# Fitting a minibinder to aspartate 1-decarboxylase

The surface covered on this bacterial aspartate 1-decarboxylase is a patch of beta strands, flanked by a short polar loop and a long, proline-rich one near the C-terminus. An 84-residue helical minibinder lies across it.

Target sequence: MEKYVRAKLHGITVTGAVLNYHGSITLDPLHCREIGIRPMEFVDIWNRNSGARISTYVLYGEPGSKCCILNGAAARTCQPGDVVIIAASSYGRVEDVMRDKPRVLIFDADNAIIDRVTYDVFVNGDGDLDMQVLDTETEESRPVPMPGSVSRLQPVPA

Starting binder: SEEDEKEARELLEELFSAEDNGEFQKASEVTEKILALAREQKKKGNDELIDEIALSLALYMAKADPDVAVIAEFVLLHVRAIRK

Predicted structure:
Amino acid sequence: MEKYVRAKLHGITVTGAVLNYHGSITLDPLHCREIGIRPMEFVDIWNRNSGARISTYVLYGEPGSKCCILNGAAARTCQPGDVVIIAASSYGRVEDVMRDKPRVLIFDADNAIIDRVTYDVFVNGDGDLDMQVLDTETEESRPVPMPGSVSRLQPVPA
Amino acid sequence: SEEDEKEARELLEELFSAEDNGEFQKASEVTEKILALAREQKKKGNDELIDEIALSLALYMAKADPDVAVIAEFVLLHVRAIRK
């Protein structure tokens, strides 16, 4: 059985830090429930601003508050205004990943959801394990660079 | 415009350099500038430049170690959200 990402909250801005409490992260249950993150579930947290990576468990805050509050030792690694990626994982086989279809919520600076993405893992026509990134609402596949593609914005090689 | 395209190229160069060197705070600041530019281009209807930014990020990620290109992945996901 292998660990895989089941759900992500991508680009949440930290709204509070509480040092005198048990190590945890308090999140808006409306965000968590949409993608199946449950209370007491461990999550991995990556801080975009500092590069810090920590793990702690989830507490539900006030529904609709859009809160992201780091408690205890976790609060020492983050401060209000930092932007984080929060990932919930599961253990299973590839069939479980294909069935679960991991979901990602993408946030703006006000912690409003601005996009919903689904990771579709499947066996392709050649019998190989493959994946695509889908818009959760429309099921349209996101673009993948074609072999040999170049961008007008790429810098001149050093 | 040529001015906007130049700004995008310069910001992307700065982002990739900062991420390659592990300069997380600088990369985070540049990220916000890229997202602001993408939002401005969306308001102008310049979807082509937004698509070029996303392509450049995807190409960088294809060459990089997944553990190194974390900020580029962040920017790509948010640029695509703005494009939508």

All structures and binding outcomes here come from computation, with nothing measured at the bench. Each variant is built on and compared with the template, the best design so far. Edits are always to the binder.

## 1. L37F

Problem: Binder L37, in helix 2, has no steady contact with the target. What does L37F do?

Solution: Predicted affinity falls steeply, so the template stays. F37 makes no steady contact either, but binder Q25 and S28 lose contacts with target N49. The larger ring may disturb the helix's packing.

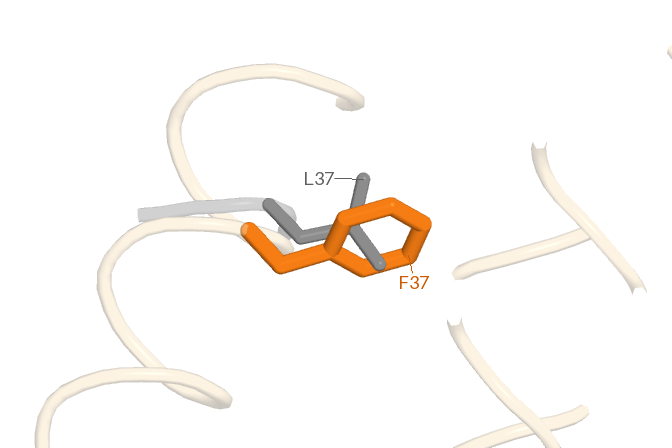
L37F, with the old side chain gray and the new one orange; target residues, blue elsewhere, are too distant to appear. In every panel, a dashed line is a polar contact in that particular model; the text follows the consensus of the predictions, so the two can differ.

## 2. S1G, L37F and F74D

Problem: Binder S1 and L37 are off the interface, while F74 in helix 4 rests against target H10, G11, R48, V83 and I85. How do S1G, L37F and F74D fare together?

Solution: The variant ranks better and becomes the template. The binder shifts, and D74 forms a salt bridge with target R48 and hydrogen bonds with H10 and the G11 backbone. An acid plausibly suits these polar partners, though no edit can take sole credit.

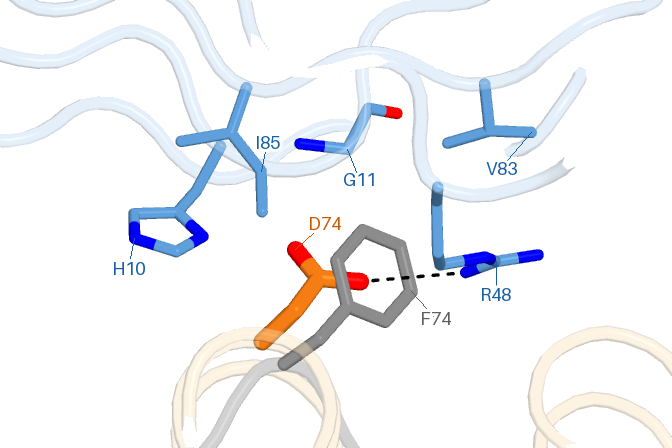
F74D beside target H10, G11, R48, V83 and I85.

## 3. V30I

Problem: Binder V30, in helix 2, has no regular target partner. Does V30I matter?

Solution: Predicted affinity holds level, and the template stays. I30 also misses the target, although binder D67 loses a salt bridge with target R53.

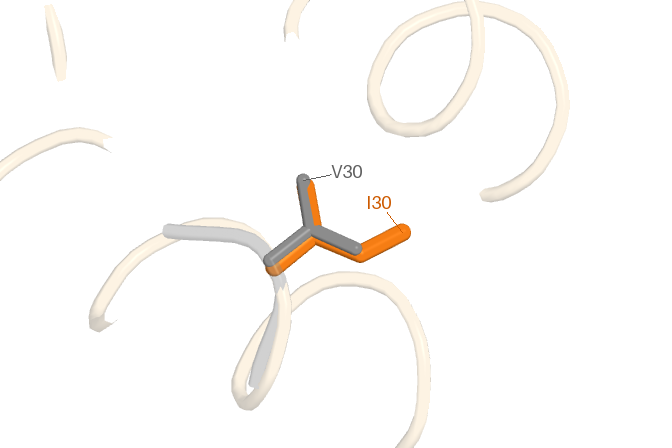
V30I, with no target residue close enough to draw.

## 4. A54W, I71Y and R80I

Problem: Binder A54 touches target V144, and I71 touches W46 and R48. Binder R80 lies against target V133, R142 and M146 and hydrogen bonds to the V144 backbone. What follows from A54W, I71Y and R80I?

Solution: A large predicted loss, and the edits are dropped. No reliable binding arrangement emerges. Two enlarged side chains might crowd the interface, but the culprit cannot be singled out.

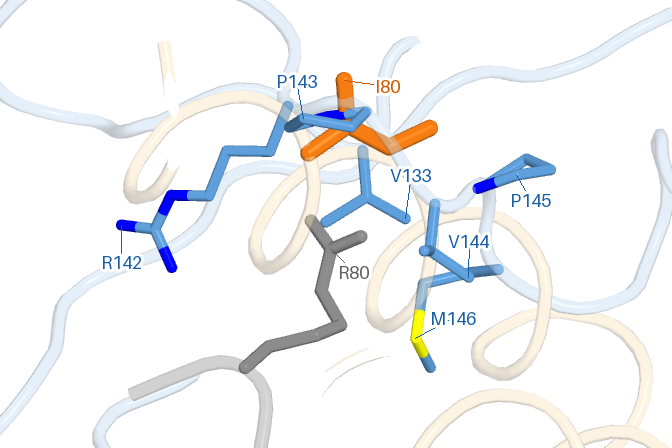
R80I laid onto the template's pose, near target V133 and R142 through M146.

## 5. E2N

Problem: Binder E2 starts helix 1, clear of the target. What happens when E2N removes its charge?

Solution: The variant ranks about the same and is set aside. N2 finds no partner either.

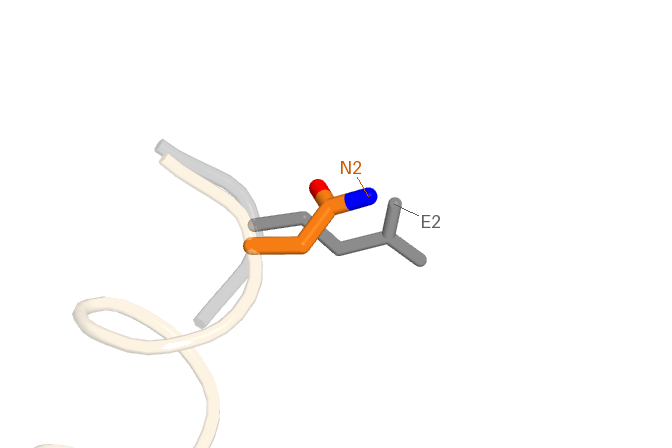
E2N, with no target residue in range.

## 6. E32Q, D51E and A81L

Problem: Binder E32 forms a salt bridge with target R48, D51 touches V144, and A81 sits against I114 and D115. How do E32Q, D51E and A81L play out?

Solution: This is a far poorer predicted binder, so the template stays. Its placement is too uncertain to read contacts. Neutralizing E32 or crowding position 81 could each be responsible.

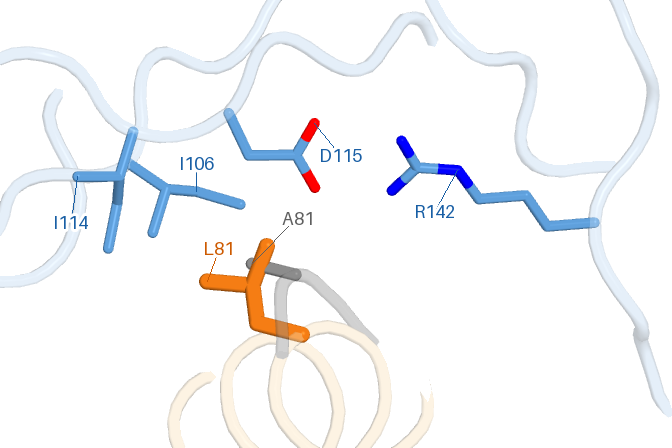
A81L near target I106, I114, D115 and R142.

## 7. R80W

Problem: Binder R80, in helix 4, contacts target V133, V144 and M146, and lies against the like-charged R142. What does R80W change?

Solution: Predicted affinity rises, giving a new template. W80 nestles against target V133, R142 and P143. The binder shifts, and helix 1 regains contacts with target R152 and L153. Tryptophan probably removes charge repulsion while offering a broad face for packing.

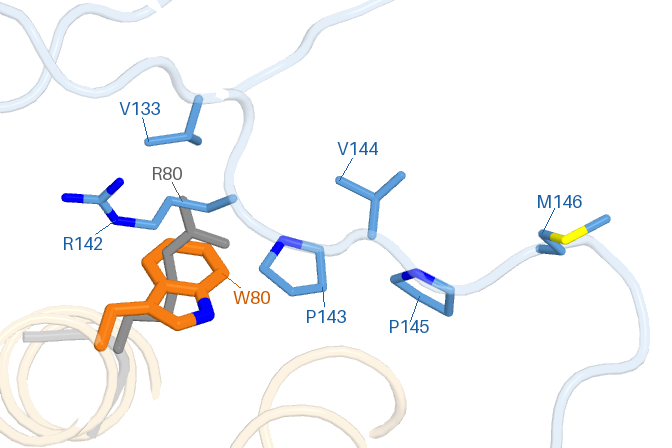
R80W among target V133 and R142 through M146.

## 8. E52F

Problem: Binder E52, in helix 3, hydrogen bonds to target S151 and the R152 backbone, pairs with R152's charge and touches L153. What comes of E52F?

Solution: The variant ranks worse and is dropped. F52 touches only target P155, the binder shifts, and helix 1 loses contacts with R152 and L153. The rigid ring may fit poorly against this loop.

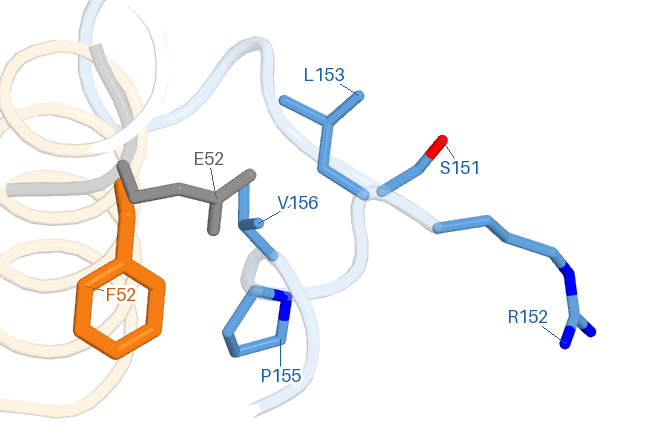
E52F near target S151, R152, L153, P155 and V156.

## 9. A8G

Problem: Binder A8, in helix 1, leans on target L153. What is the effect of A8G?

Solution: Predicted affinity is essentially unchanged, and the template stays. G8 loses the contact, suggesting that this methyl group contributes little.

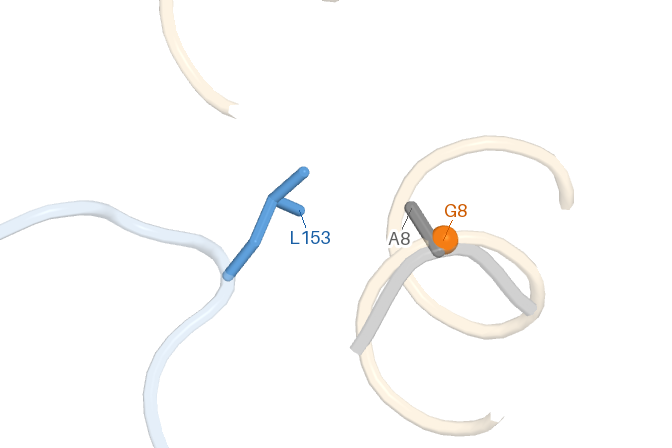
A8G beside target L153.

## 10. D74S

Problem: Binder D74 bonds with target H10, G11 and R48 and touches I85. How does D74S compare?

Solution: It brings a predicted loss, so D74 stays. Serine hydrogen bonds to target H10 and R48, but the salt bridge and G11 bond disappear, and binder S28 and T31 lose contacts with R48. The carboxylate likely organizes this patch in a way a hydroxyl cannot.

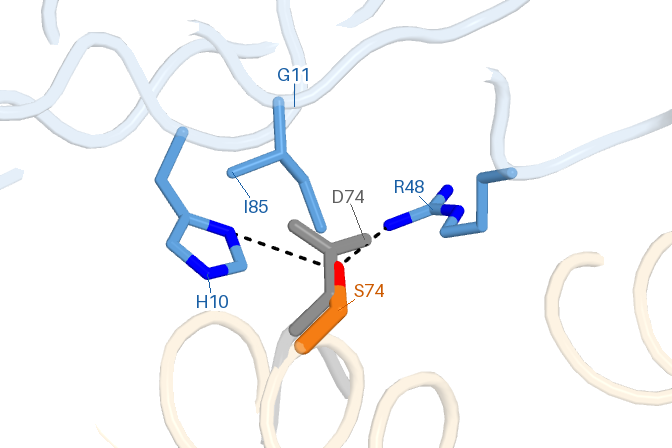
D74S with target H10, G11, R48 and I85.

## 11. E13M

Problem: Binder E13, in helix 1, touches target P155. Where does E13M lead?

Solution: The ranking hardly moves, and the edit is set aside. M13 has no steady partner, so the P155 contact appears dispensable.

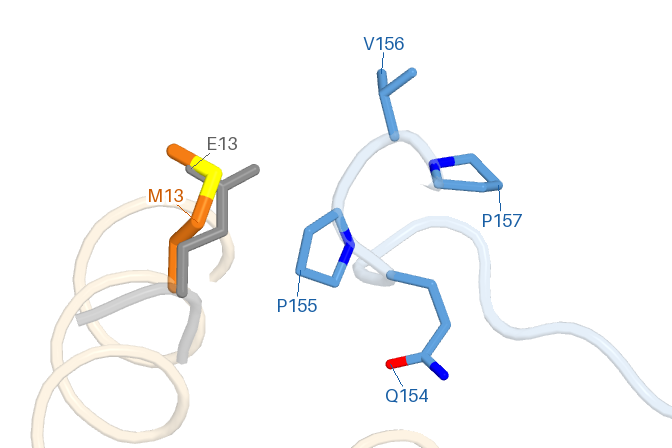
E13M near target Q154 through P157.

## 12. S28E, T31E and D74E

Problem: Binder S28 hydrogen bonds to target R48 and N49, T31 touches R48, and D74 links R48, H10 and G11. What do S28E, T31E and D74E do together?

Solution: The variant ranks far worse and is discarded. It has no dependable pose. Three longer acids near binder E32 may crowd and repel one another around target R48, though none is tested alone.

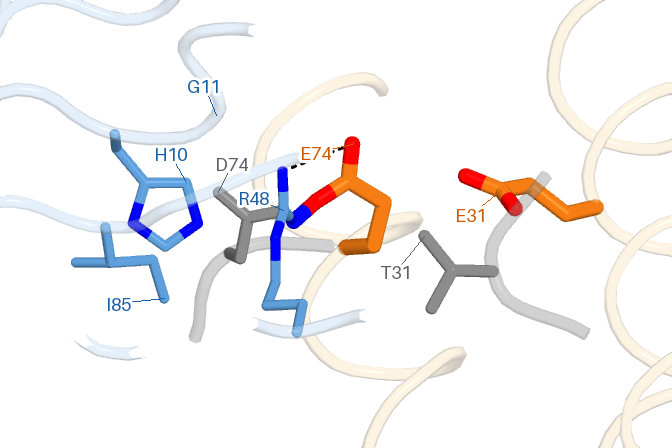
D74E and T31E near target H10, G11, R48 and I85.

## 13. E19F

Problem: Binder E19, in helix 1, makes no lasting target contact. What results from E19F?

Solution: A predicted gain makes this the template. F19 also stays off the target, but binder Q25 gains a hydrogen bond to target N49, and binder D67 gains one to W46. Any effect is presumably indirect, and the contacts do not reveal how it arises.

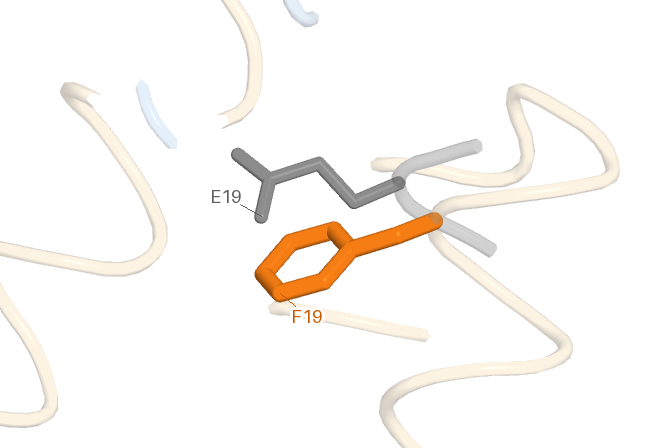
E19F, with no target residue near enough to show.

## 14. F19K, D74I and W80R

Problem: Binder F19 is off the interface, D74 bonds with target H10, G11 and R48, and W80 rests on V133, R142 and P143. How do F19K, D74I and W80R perform?

Solution: Predicted affinity falls sharply, and the template stays. I74 touches target H10, W46, R48 and I85 without polar bonds, R80 contacts only P143, and the newly gained Q25 and D67 bonds vanish. This fits earlier results at these positions, but the blame cannot be divided.

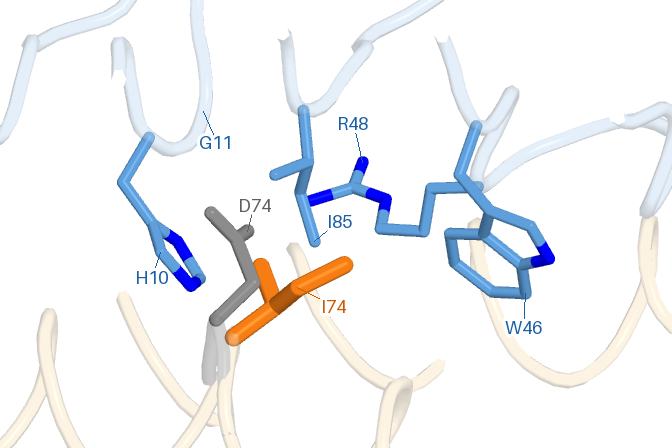
D74I among target H10, G11, W46, R48 and I85.

## 15. E52K

Problem: Binder E52 engages target S151, R152 and L153. What happens when E52K reverses its charge?

Solution: The variant ranks level with the template, which stays. The binder shifts, K52 touches target V156, and helix 1 loses contacts with R152 and L153. The salt bridge thus seems optional, so its loss alone is unlikely to explain E52F.

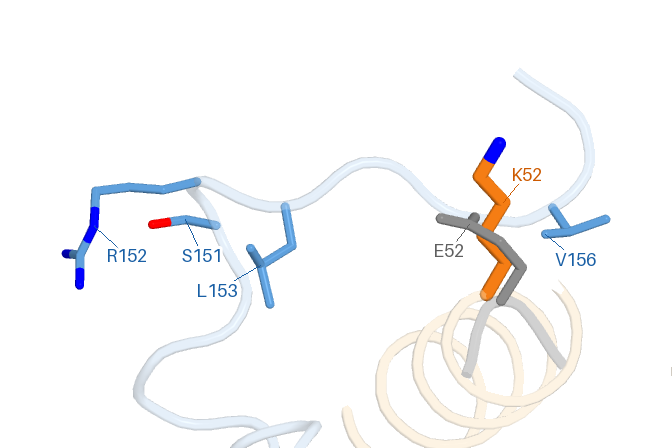
E52K near target S151, R152, L153 and V156.

## 16. E52D

Problem: Binder E52 reaches target S151, R152 and L153 with a long, acidic side chain. What about the shorter E52D?

Solution: Again there is no clear predicted change, and E52 stays. D52 has no steady contact, and helix 1 loses contacts with target R152 and L153. New contacts with target V144, M146 and P147 in the shifted pose may compensate.

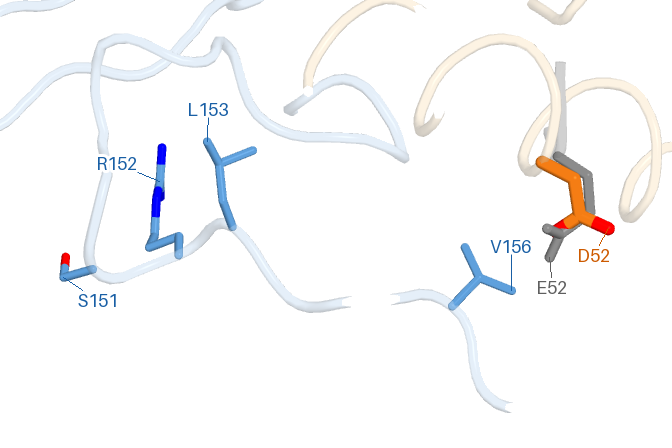
E52D near target S151, R152, L153 and V156.

## What the target wants

The best design carries S1G, E19F, L37F, F74D and R80W. It is a far better predicted binder than the start, with a confidently modelled interface.

Final binder: GEEDEKEARELLEELFSAFDNGEFQKASEVTEKILAFAREQKKKGNDELIDEIALSLALYMAKADPDVAVIAEDVLLHVWAIRK

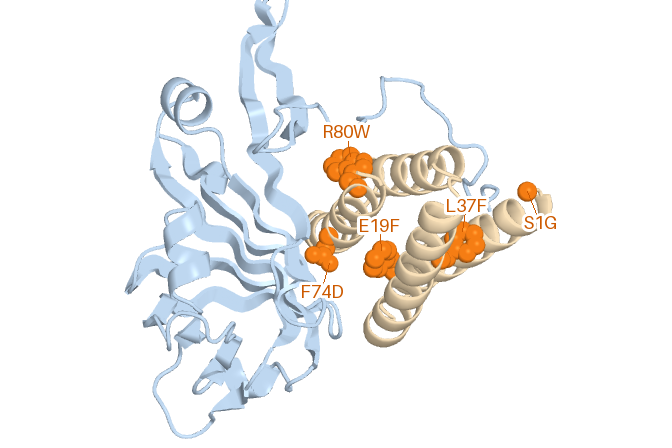
The final complex, with the target pale blue, the binder pale orange and the changed side chains as orange spheres.

The predictions favor aspartate at binder position 74, facing target H10, G11 and R48, and tryptophan over arginine at 80, beside target V133, R142 and P143. They also favor phenylalanine over glutamate at 19, away from the interface. G1 and F37 have no demonstrated benefit of their own.

Around these, binder Q25, S28, T31 and E32 offer polar side chains to target R48 and N49. Binder D67 and E73 pair with target R53 and K8, and V70 and L77 provide nonpolar cover for W46, I85 and I106. None of these is varied alone. Binder L12 and L49 pack against target L153, while nearby positions 8 and 13 tolerate the edits tried, and 52 accepts glutamate, aspartate or lysine.

The predictions argue against serine at 74, phenylalanine at 52 and L37F alone in the starting design. More tentatively, they discourage piling glutamates around target R48 or adding bulk at snug positions such as binder 54, 71 and 81.